# Minibinder substitutions against RimM

The target was the ribosome maturation factor RimM from Pseudobdellovibrionaceae, possibly a single domain of it. RimM helps assemble the small subunit of the bacterial ribosome.

Target sequence: MSTTEPVKVGKIIDAHSLKGEVYFLSFAKDISWLEKGAELTLESFKVGGQKNYTITTFRPFKDGALIKFEGVNNRNQSEELKGAIVYVPDENFVSEPGDTIYLREVLNFEVVDEDGKSLGKVKEFNSNSIQDLLVIYTGTFSYEVPFVDEFIVEIQFEKSTIVMNFPLDLMDINRVV

Starting 66-residue minibinder: MKISREEIEEYFDKLREYIDKGDKEKAREVFKIILEFLREMRKEGDYYEYLYFLKALAYFWKRLRQ

Predicted complex (target, then binder):
Amino acid sequence: MSTTEPVKVGKIIDAHSLKGEVYFLSFAKDISWLEKGAELTLESFKVGGQKNYTITTFRPFKDGALIKFEGVNNRNQSEELKGAIVYVPDENFVSEPGDTIYLREVLNFEVVDEDGKSLGKVKEFNSNSIQDLLVIYTGTFSYEVPFVDEFIVEIQFEKSTIVMNFPLDLMDINRVV
Amino acid sequence: MKISREEIEEYFDKLREYIDKGDKEKAREVFKIILEFLREMRKEGDYYEYLYFLKALAYFWKRLRQ
């Protein structure tokens, strides 16, 4: 056991929305370490000391994030979290290989649109606590595209091909210099 | 061109409203404006905001192509 102290990373400032979101203020103004499915430890009198909450979704907001926790579905529940100090257990950064396995398995896959037109080849990937990005090389330039269900039509492992549908403007906007 | 978080969130609210009304022409127009905001965010190094809003935009892309 190498962990002796959890890391204090921020505070729940307020309930946000009627659907149970909370505003998490990051003391470092950095949320790159947030992940869907990760556990945060919240500490306050209202939660009975310390209690772990699982992140279902989050998005950047002000100096932190708006976070939705599993089981916190309405404003009454999220109000109970107001003022809680947030801790991150260090050992929870060792991830299971399940989600990242698709990224590594798709290295060098062709990326095509729904009509079969090539959009490039997966050259590399960037993973961070917010989202996974494919780095796709067209033969003349590279660009980044989020590896998200909204853009993925199908992954054809037997053909080493990803069928995607995303705004083609991203080839210019997300171009890697 | 420098863009505040409030400004881009206002455009996302407009985008949602136009999609809900079925006004796809105006929704696509707002979508293009948001794409330009993403371009500026990437240039300015606001990387975490850029990634967040890019993911939010993916959701609306799926709704627009339907």
């Amino acid at each position: 056991m190498s962990t002796t102290e959890p890391v204090k990373v921020g505070k729940i400032i307020d309930a946000h929305s009627l659907k149970g979101e909370v505003y998490f203020l990051s003391f470092a103004k950095d949320i790159s370490w947030l992940e869907k499915g990760a556990e945060l430890t919240l500490e306050s009198f209202k939660v009975g000391g310390q209690k772990n909450y699982t992140i279902t979704t989050f998005r950047p907001f002000k100096d932190g994030a708006l976070i939705k926790f599993e089981g916190v579905n309405n404003r009454n529940q999220s109000e109970e979290l107001k003022g809680a100090i947030v801790y991150v257990p260090d050992e929870n950064f060792v991830s299971e290989p399940g989600d990242t396995i698709y990224l590594r398995e798709v290295l060098n896959f062709e990326v095509v649109d729904e009509d079969g037109k090539s959009l490039g080849k997966v050259k590399e990937f960037n993973s961070n606590s917010i989202q996974d990005l494919l780095v796709i090389y067209t033969g003349t330039f590279s660009y980044e595209v989020p590896f998200v269900d909204e853009f993925i039509v199908e992954i054809q492992f037997e053909k080493s091909t990803i069928v995607m549908n995303f705004p083609l403007d991203l080839m210019d906007i997300n171009r890697v210099v | 061109m420098k863009i505040s978080r409030e400004e881009i969130e206002e455009y996302f609210d407009k985008l949602r409203e136009y999609i809900d009304k079925g006004d796809k022409e105006k929704a696509r127009e707002v979508f293009k404006i948001i794409l330009e905001f993403l371009r500026e965010m990437r240039k300015e190094g606001d990387y975490y905001e850029y990634l967040y809003f890019l993911k939010a935009l993916a959701y609306f892309w799926k709704r627009l192509r339907q």

The starting site ran from the target's I130 loop, across P146 and F151, to the stretch between N165 and N174. It mixed nonpolar side chains with acidic ones such as E144, E150 and D172, and the binder met it with helices 2 and 3.

All structures and changes in binding described here were computed, and none was checked by experiment. Each step was compared with the baseline, the best design up to that point.

## Step 1: Y47R + L54Y

On binder helix 3, Y47 grazed the target's N128 and L133, while L54 rested against P146 and L170. The pair came out behind in the prediction and was dropped. The variant had no reliable pose from which to read contacts. Tyrosine may have been too bulky for the leucine's place, though the arginine could also have been responsible.

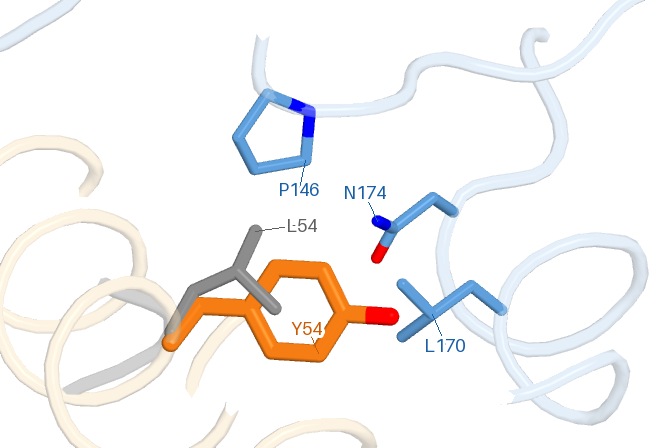
L54Y overlaid on the earlier pose near target P146, L170 and N174, with the old side chain gray, the new one orange and target residues blue. Here and below, any dashes link polar atoms that lie close in one sampled model; the description keeps to bonds found in a majority of the models.

## Step 2: R5Y + Y52F

The binder's R5, on helix 1, had no lasting target contact, and Y52, on helix 3, only brushed I130. The modelled interaction stayed about the same, so the baseline stood. Y5 remained out of contact, while F52 lay against the target's G10 in a shifted pose. That new contact brought no evident net benefit.

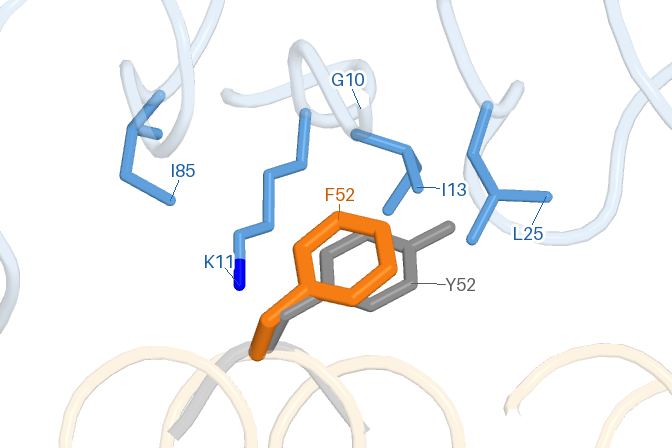
Y52F in the new pose, with the old binder superimposed, near target G10, K11, I13, L25 and I85.

## Step 3: R5H + A58P

Binder R5 was again changed, this time with A58, which sat on helix 3 against the target's E150 and F151. The modelled interface improved greatly, and this became the baseline.

H5 made no steady contact, but P58 reached P146 and V148 as well as E150 and F151. As the pose shifted, the binder's K55 settled against I130 and Q131, and L51 left Q131. Proline often disrupts helices, but here its compact ring probably fitted a largely nonpolar patch. The contacts pointed to A58P as the cause, although it was never tested alone.

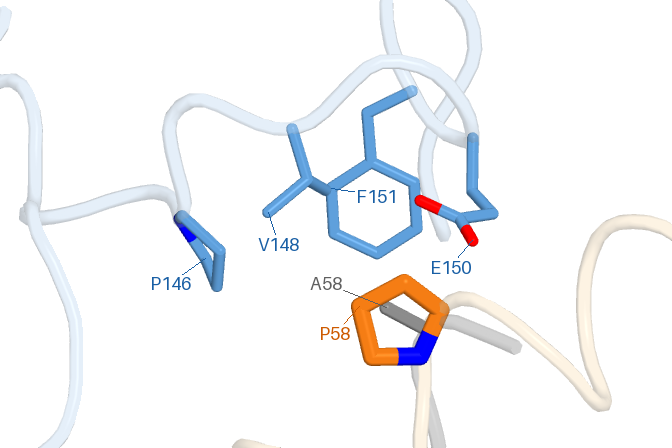
A58P among target P146, V148, E150 and F151, with the old binder superimposed on the new pose.

## Step 4: L35M

On binder helix 2, L35 leaned on the target's D169 and I173. Methionine there was expected to hurt and was not kept. M35 held on to I173 and exchanged D169 for L170. Since it still found nonpolar partners, the contacts did not explain the loss well; branched leucine may simply have fitted better.

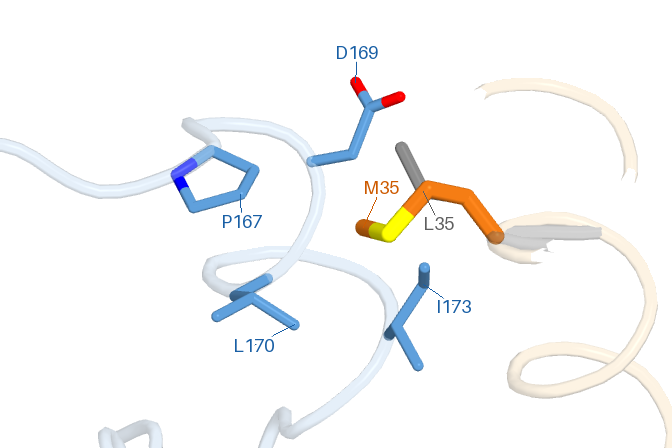
L35M near target P167, D169, L170 and I173, with the old binder aligned to the new pose.

## Step 5: E9M + L51S

In the baseline, E9 on binder helix 1 touched the target's F45 and formed a salt bridge with K46, while L51 on helix 3 lay on I130. The prediction was essentially level, and neither substitution was retained. The pose shifted, M9 lost steady contact, and the binder's Y47 lost a hydrogen bond to N126. S51 touched N128 and hydrogen-bonded to it, which may have offset those losses.

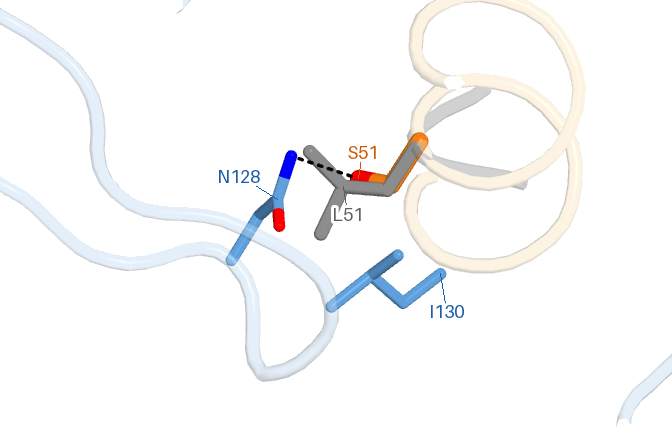
L51S beside target N128 and I130, with the old binder overlaid on the new pose.

## Step 6: P58Y

Binder P58 nestled among the target's P146, V148, E150 and F151. Tyrosine was predicted to destabilize the complex severely and was discarded. No dependable pose emerged. A spot that had accommodated alanine and proline most likely lacked room for a large aromatic ring.

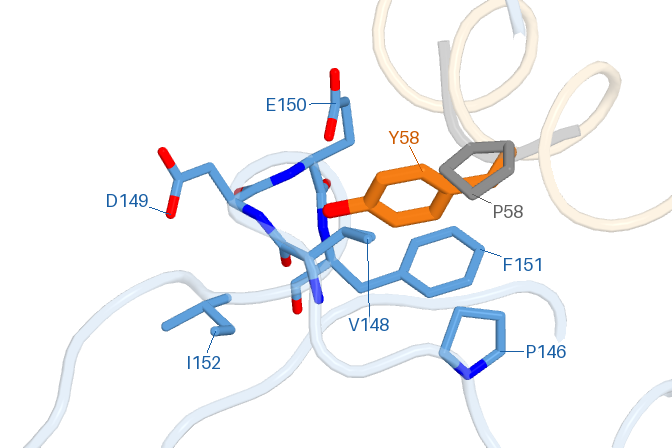
P58Y placed on the earlier pose, by target P146, V148, E150 and F151.

## Step 7: F31M

F31, on binder helix 2, lay against the target's P167. With methionine the modelled interaction got stronger, and the substitution joined the baseline.

M31 itself had no steady target contact. Instead, the binder's L35 moved from I173 to P167, R39 gained a salt bridge with D169, and R42 met I173, while W61 lost some packing against N165. Removing the rigid ring may have let helix 2 seat more favorably.

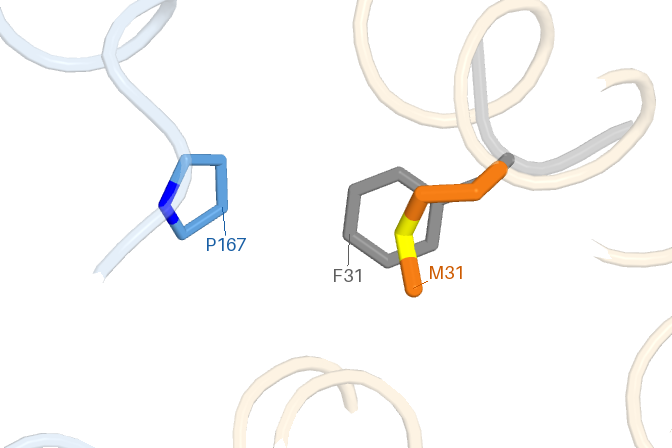
F31M and target P167.

## Step 8: P58Y + W61L

Binder P58 now touched V148, E150 and F151. One turn along helix 3, W61 covered the target's F151, F166 and P167 and hydrogen-bonded to N165, including its backbone. The variant came out far behind in the prediction and was set aside, with no trustworthy pose. Leucine could supply neither the indole's broad face nor its hydrogen-bond donor. However, P58Y alone had already fared as poorly, so the cost of W61L remained unknown.

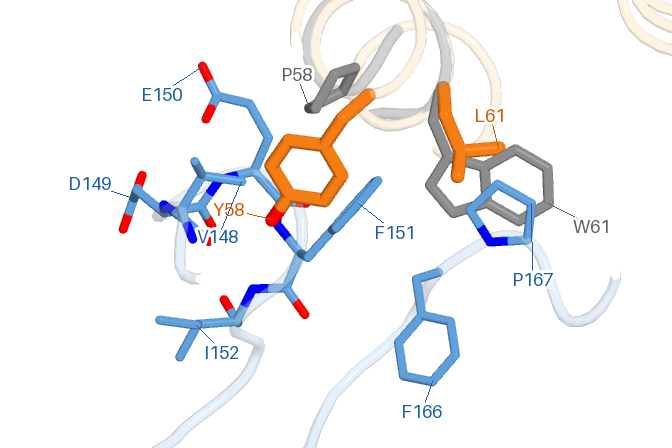
P58Y + W61L mapped onto the earlier pose, near target V148, E150, F151, F166 and P167.

## Step 9: L54Y + L57M

On binder helix 3, L54 contacted the target's P146, and L57 just reached P167. The modelled interface deteriorated sharply, leaving the baseline unchanged.

Y54 kept P146 and added a hydrogen bond to N174, while M57 spread over F151, P167 and L170. Elsewhere, the binder gained some contacts, but Y47 lost its hydrogen bonds to N126 and E144, and Y50 stopped packing against N174. The bulkier or longer side chains may have displaced their neighbors. Both variants containing L54Y did poorly, but neither isolated it.

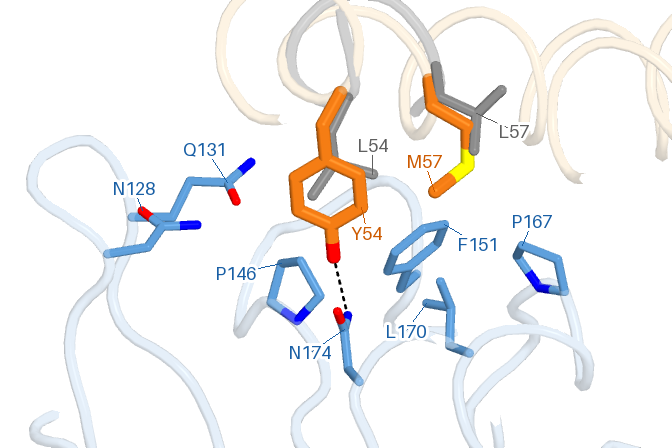
L54Y + L57M near target P146, F151, P167, L170 and N174, with the old binder fitted onto the new pose.

## Step 10: K55A

K55, on binder helix 3, lay along the target's I130 and hydrogen-bonded to its backbone. The modelled interaction got weaker with alanine, which was not adopted. A55 only skimmed F27, I130 and Q131. In the shifted pose, the binder's L54 gained L170, but Y47 lost its bond to N126 and E36 approached the like-charged D169. Lysine's long chain and amine had probably helped position the helix against this loop.

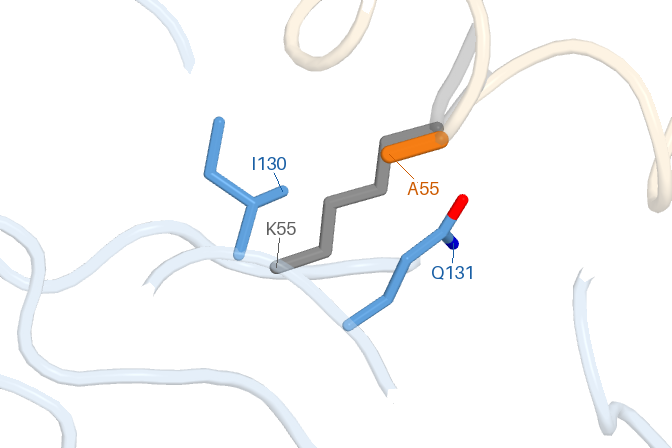
K55A by target I130 and Q131, with the old binder superimposed on the new pose.

## Step 11: Y50F + K55A

The same lysine was removed along with the hydroxyl of binder Y50, a helix 3 residue that touched the target's I173 and N174 and hydrogen-bonded to N174. The pair was expected neither to help nor to hurt, and the baseline stayed.

F50 kept only I173, and A55 made glancing contacts. The pose shifted, with the binder's R39 gaining a salt bridge to D172 and Y47 losing its bonds to N126 and E144. Because K55A alone had been unfavorable, Y50F appeared to compensate, suggesting that the hydroxyl was dispensable in this setting.

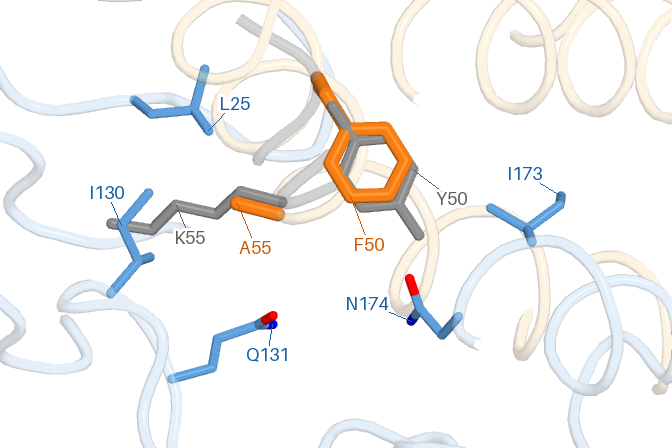
Y50F + K55A near target I130, Q131, I173 and N174, with the old binder aligned to the new pose.

## Step 12: L51R

Binder L51 rested on the target's I130. Arginine was predicted to destabilize the complex and was not carried forward. R51 made only faint contact with N128. The binder's R42 left I173 and N174 for the R175 backbone, and Y47 lost its bond to N126. A long, charged side chain seemed a poor match for the nonpolar I130.

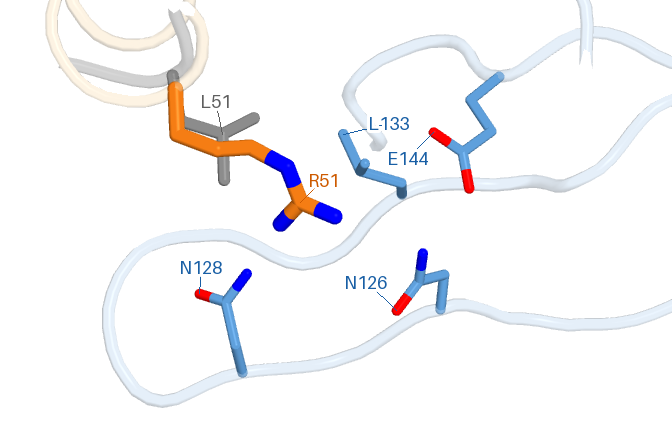
L51R near target N126, N128, L133 and E144, with the old binder overlaid on the new pose.

## Step 13: L35A + Y50H

Binder L35 bore on the target's P167 and D169, while Y50 covered I173 and hydrogen-bonded to N174. The modelled interaction got much weaker, and both substitutions were dropped.

A55's counterpart on helix 2, the similarly short A35, scarcely reached D169 and I173. H50 preserved the bond to N174 but lost the packing. The binder's R39 switched from D169 to D172, and R42 traded I173 and N174 for E144. Lost nonpolar contact was the likely cause, though it could not be apportioned between the substitutions.

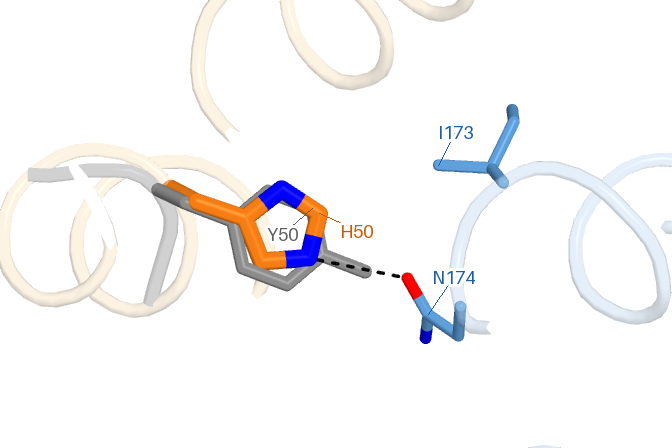
Y50H beside target I173 and N174, with the old binder fitted onto the new pose.

## Step 14: L38F + Y52E

L38 on binder helix 2 lightly touched the target's I173, as Y52 on helix 3 did I130. Together the substitutions came out ahead in the prediction and formed the new baseline.

F38 still only grazed I173, whereas E52 packed against I130, presumably through its methylene groups. Binder helix 1 also gained packing, with I8 on the target's F45, E9 on K46 and R16 on E43, while R42 lost its bond to N174. The benefit may have come from this broader seating, and neither substitution could be credited alone.

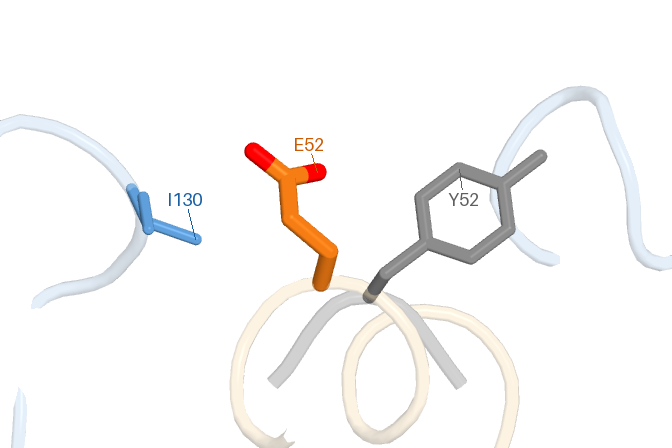
Y52E next to target I130, with the old binder superimposed on the new pose.

## Step 15: L51E

Binder L51 now lay against both I130 and L133 of the target. With glutamate, the modelled interface deteriorated markedly, so leucine stayed. E51 hydrogen-bonded to S129 but gave up both nonpolar partners. The binder's Y48 also left I130, and Y47 lost its bonds to N126 and E144. Since neutral serine had been tolerated alongside E9M while arginine and glutamate were not, charge of either sign seemed the likeliest problem.

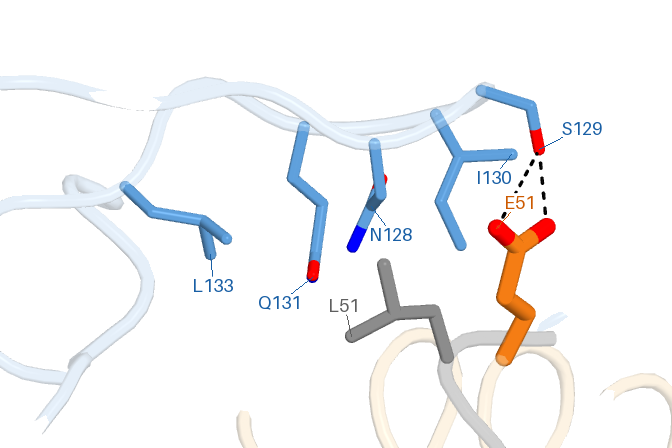
L51E among target N128, S129, I130, Q131 and L133.

## Step 16: R42K + Y47L

On binder helix 2, R42 touched the target's I173, and on helix 3, Y47 hydrogen-bonded to N126 and E144. The pair was expected to hurt badly and was not kept.

K42 bonded to the backbone of I173 and R175, while L47 only brushed I173 and N174. The binder's I8, E9 and F12 lost packing against F45 and K46. Leucine could not replace tyrosine's hydrogen bonds, a plausible cause, but R42K may have contributed too.

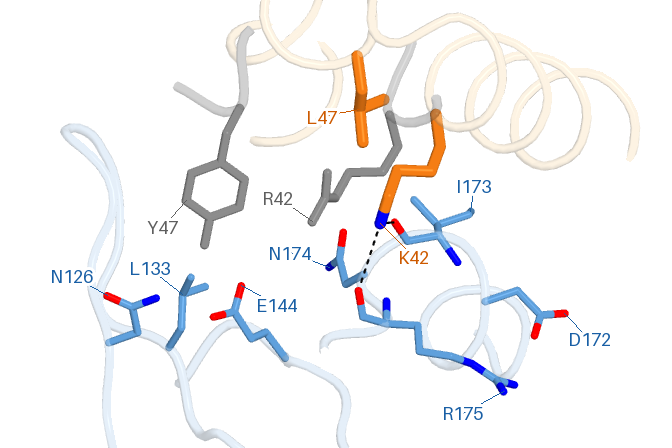
R42K + Y47L near target N126, E144, I173, N174 and R175.

## The resulting design

The best design came from step 14 and carried R5H + F31M + L38F + Y52E + A58P. It came out far ahead of the start in the prediction, with a confidently modelled interface.

Final sequence: MKISHEEIEEYFDKLREYIDKGDKEKAREVMKIILEFFREMRKEGDYYEYLEFLKALPYFWKRLRQ

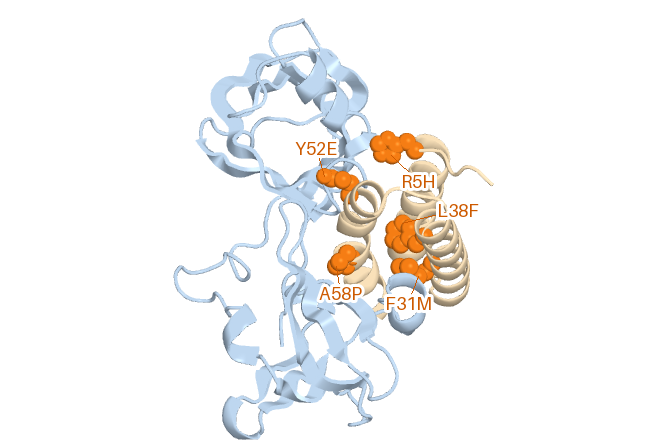
The whole final complex, with the target pale blue, the binder pale orange and side chains changed from the start as orange spheres.

## What the predictions favored

Binder helix 3 carried the core of the interface. The predictions favored a compact residue at 58, with proline the best tried, against the target's V148, E150 and F151. Beside it, W61 covered F151 and P167 and bonded to N165, although its contribution was never isolated.

Near the target's I130 loop, they favored leucine at binder position 51 and lysine at 55, with Y47 bonding to N126 and E144. Position 50 appeared to need an aromatic ring against I173 more than a hydrogen bond to N174.

On helix 2, leucine was preferred at 35 and methionine over phenylalanine at 31, while R39 paired with the target's acidic D169 and D172. The final model also enclosed the target's F45 with binder I8, F12, F53 and A56, and paired R16 and R63 with E43.

The predictions argued against tyrosine at 58, a charge at 51, methionine at 35 and alanine alone at 55. Less certainly, they disfavored tyrosine at 54, alanine at 35 and replacing Y47. New hydrogen bonds generally did not make up for lost nonpolar packing.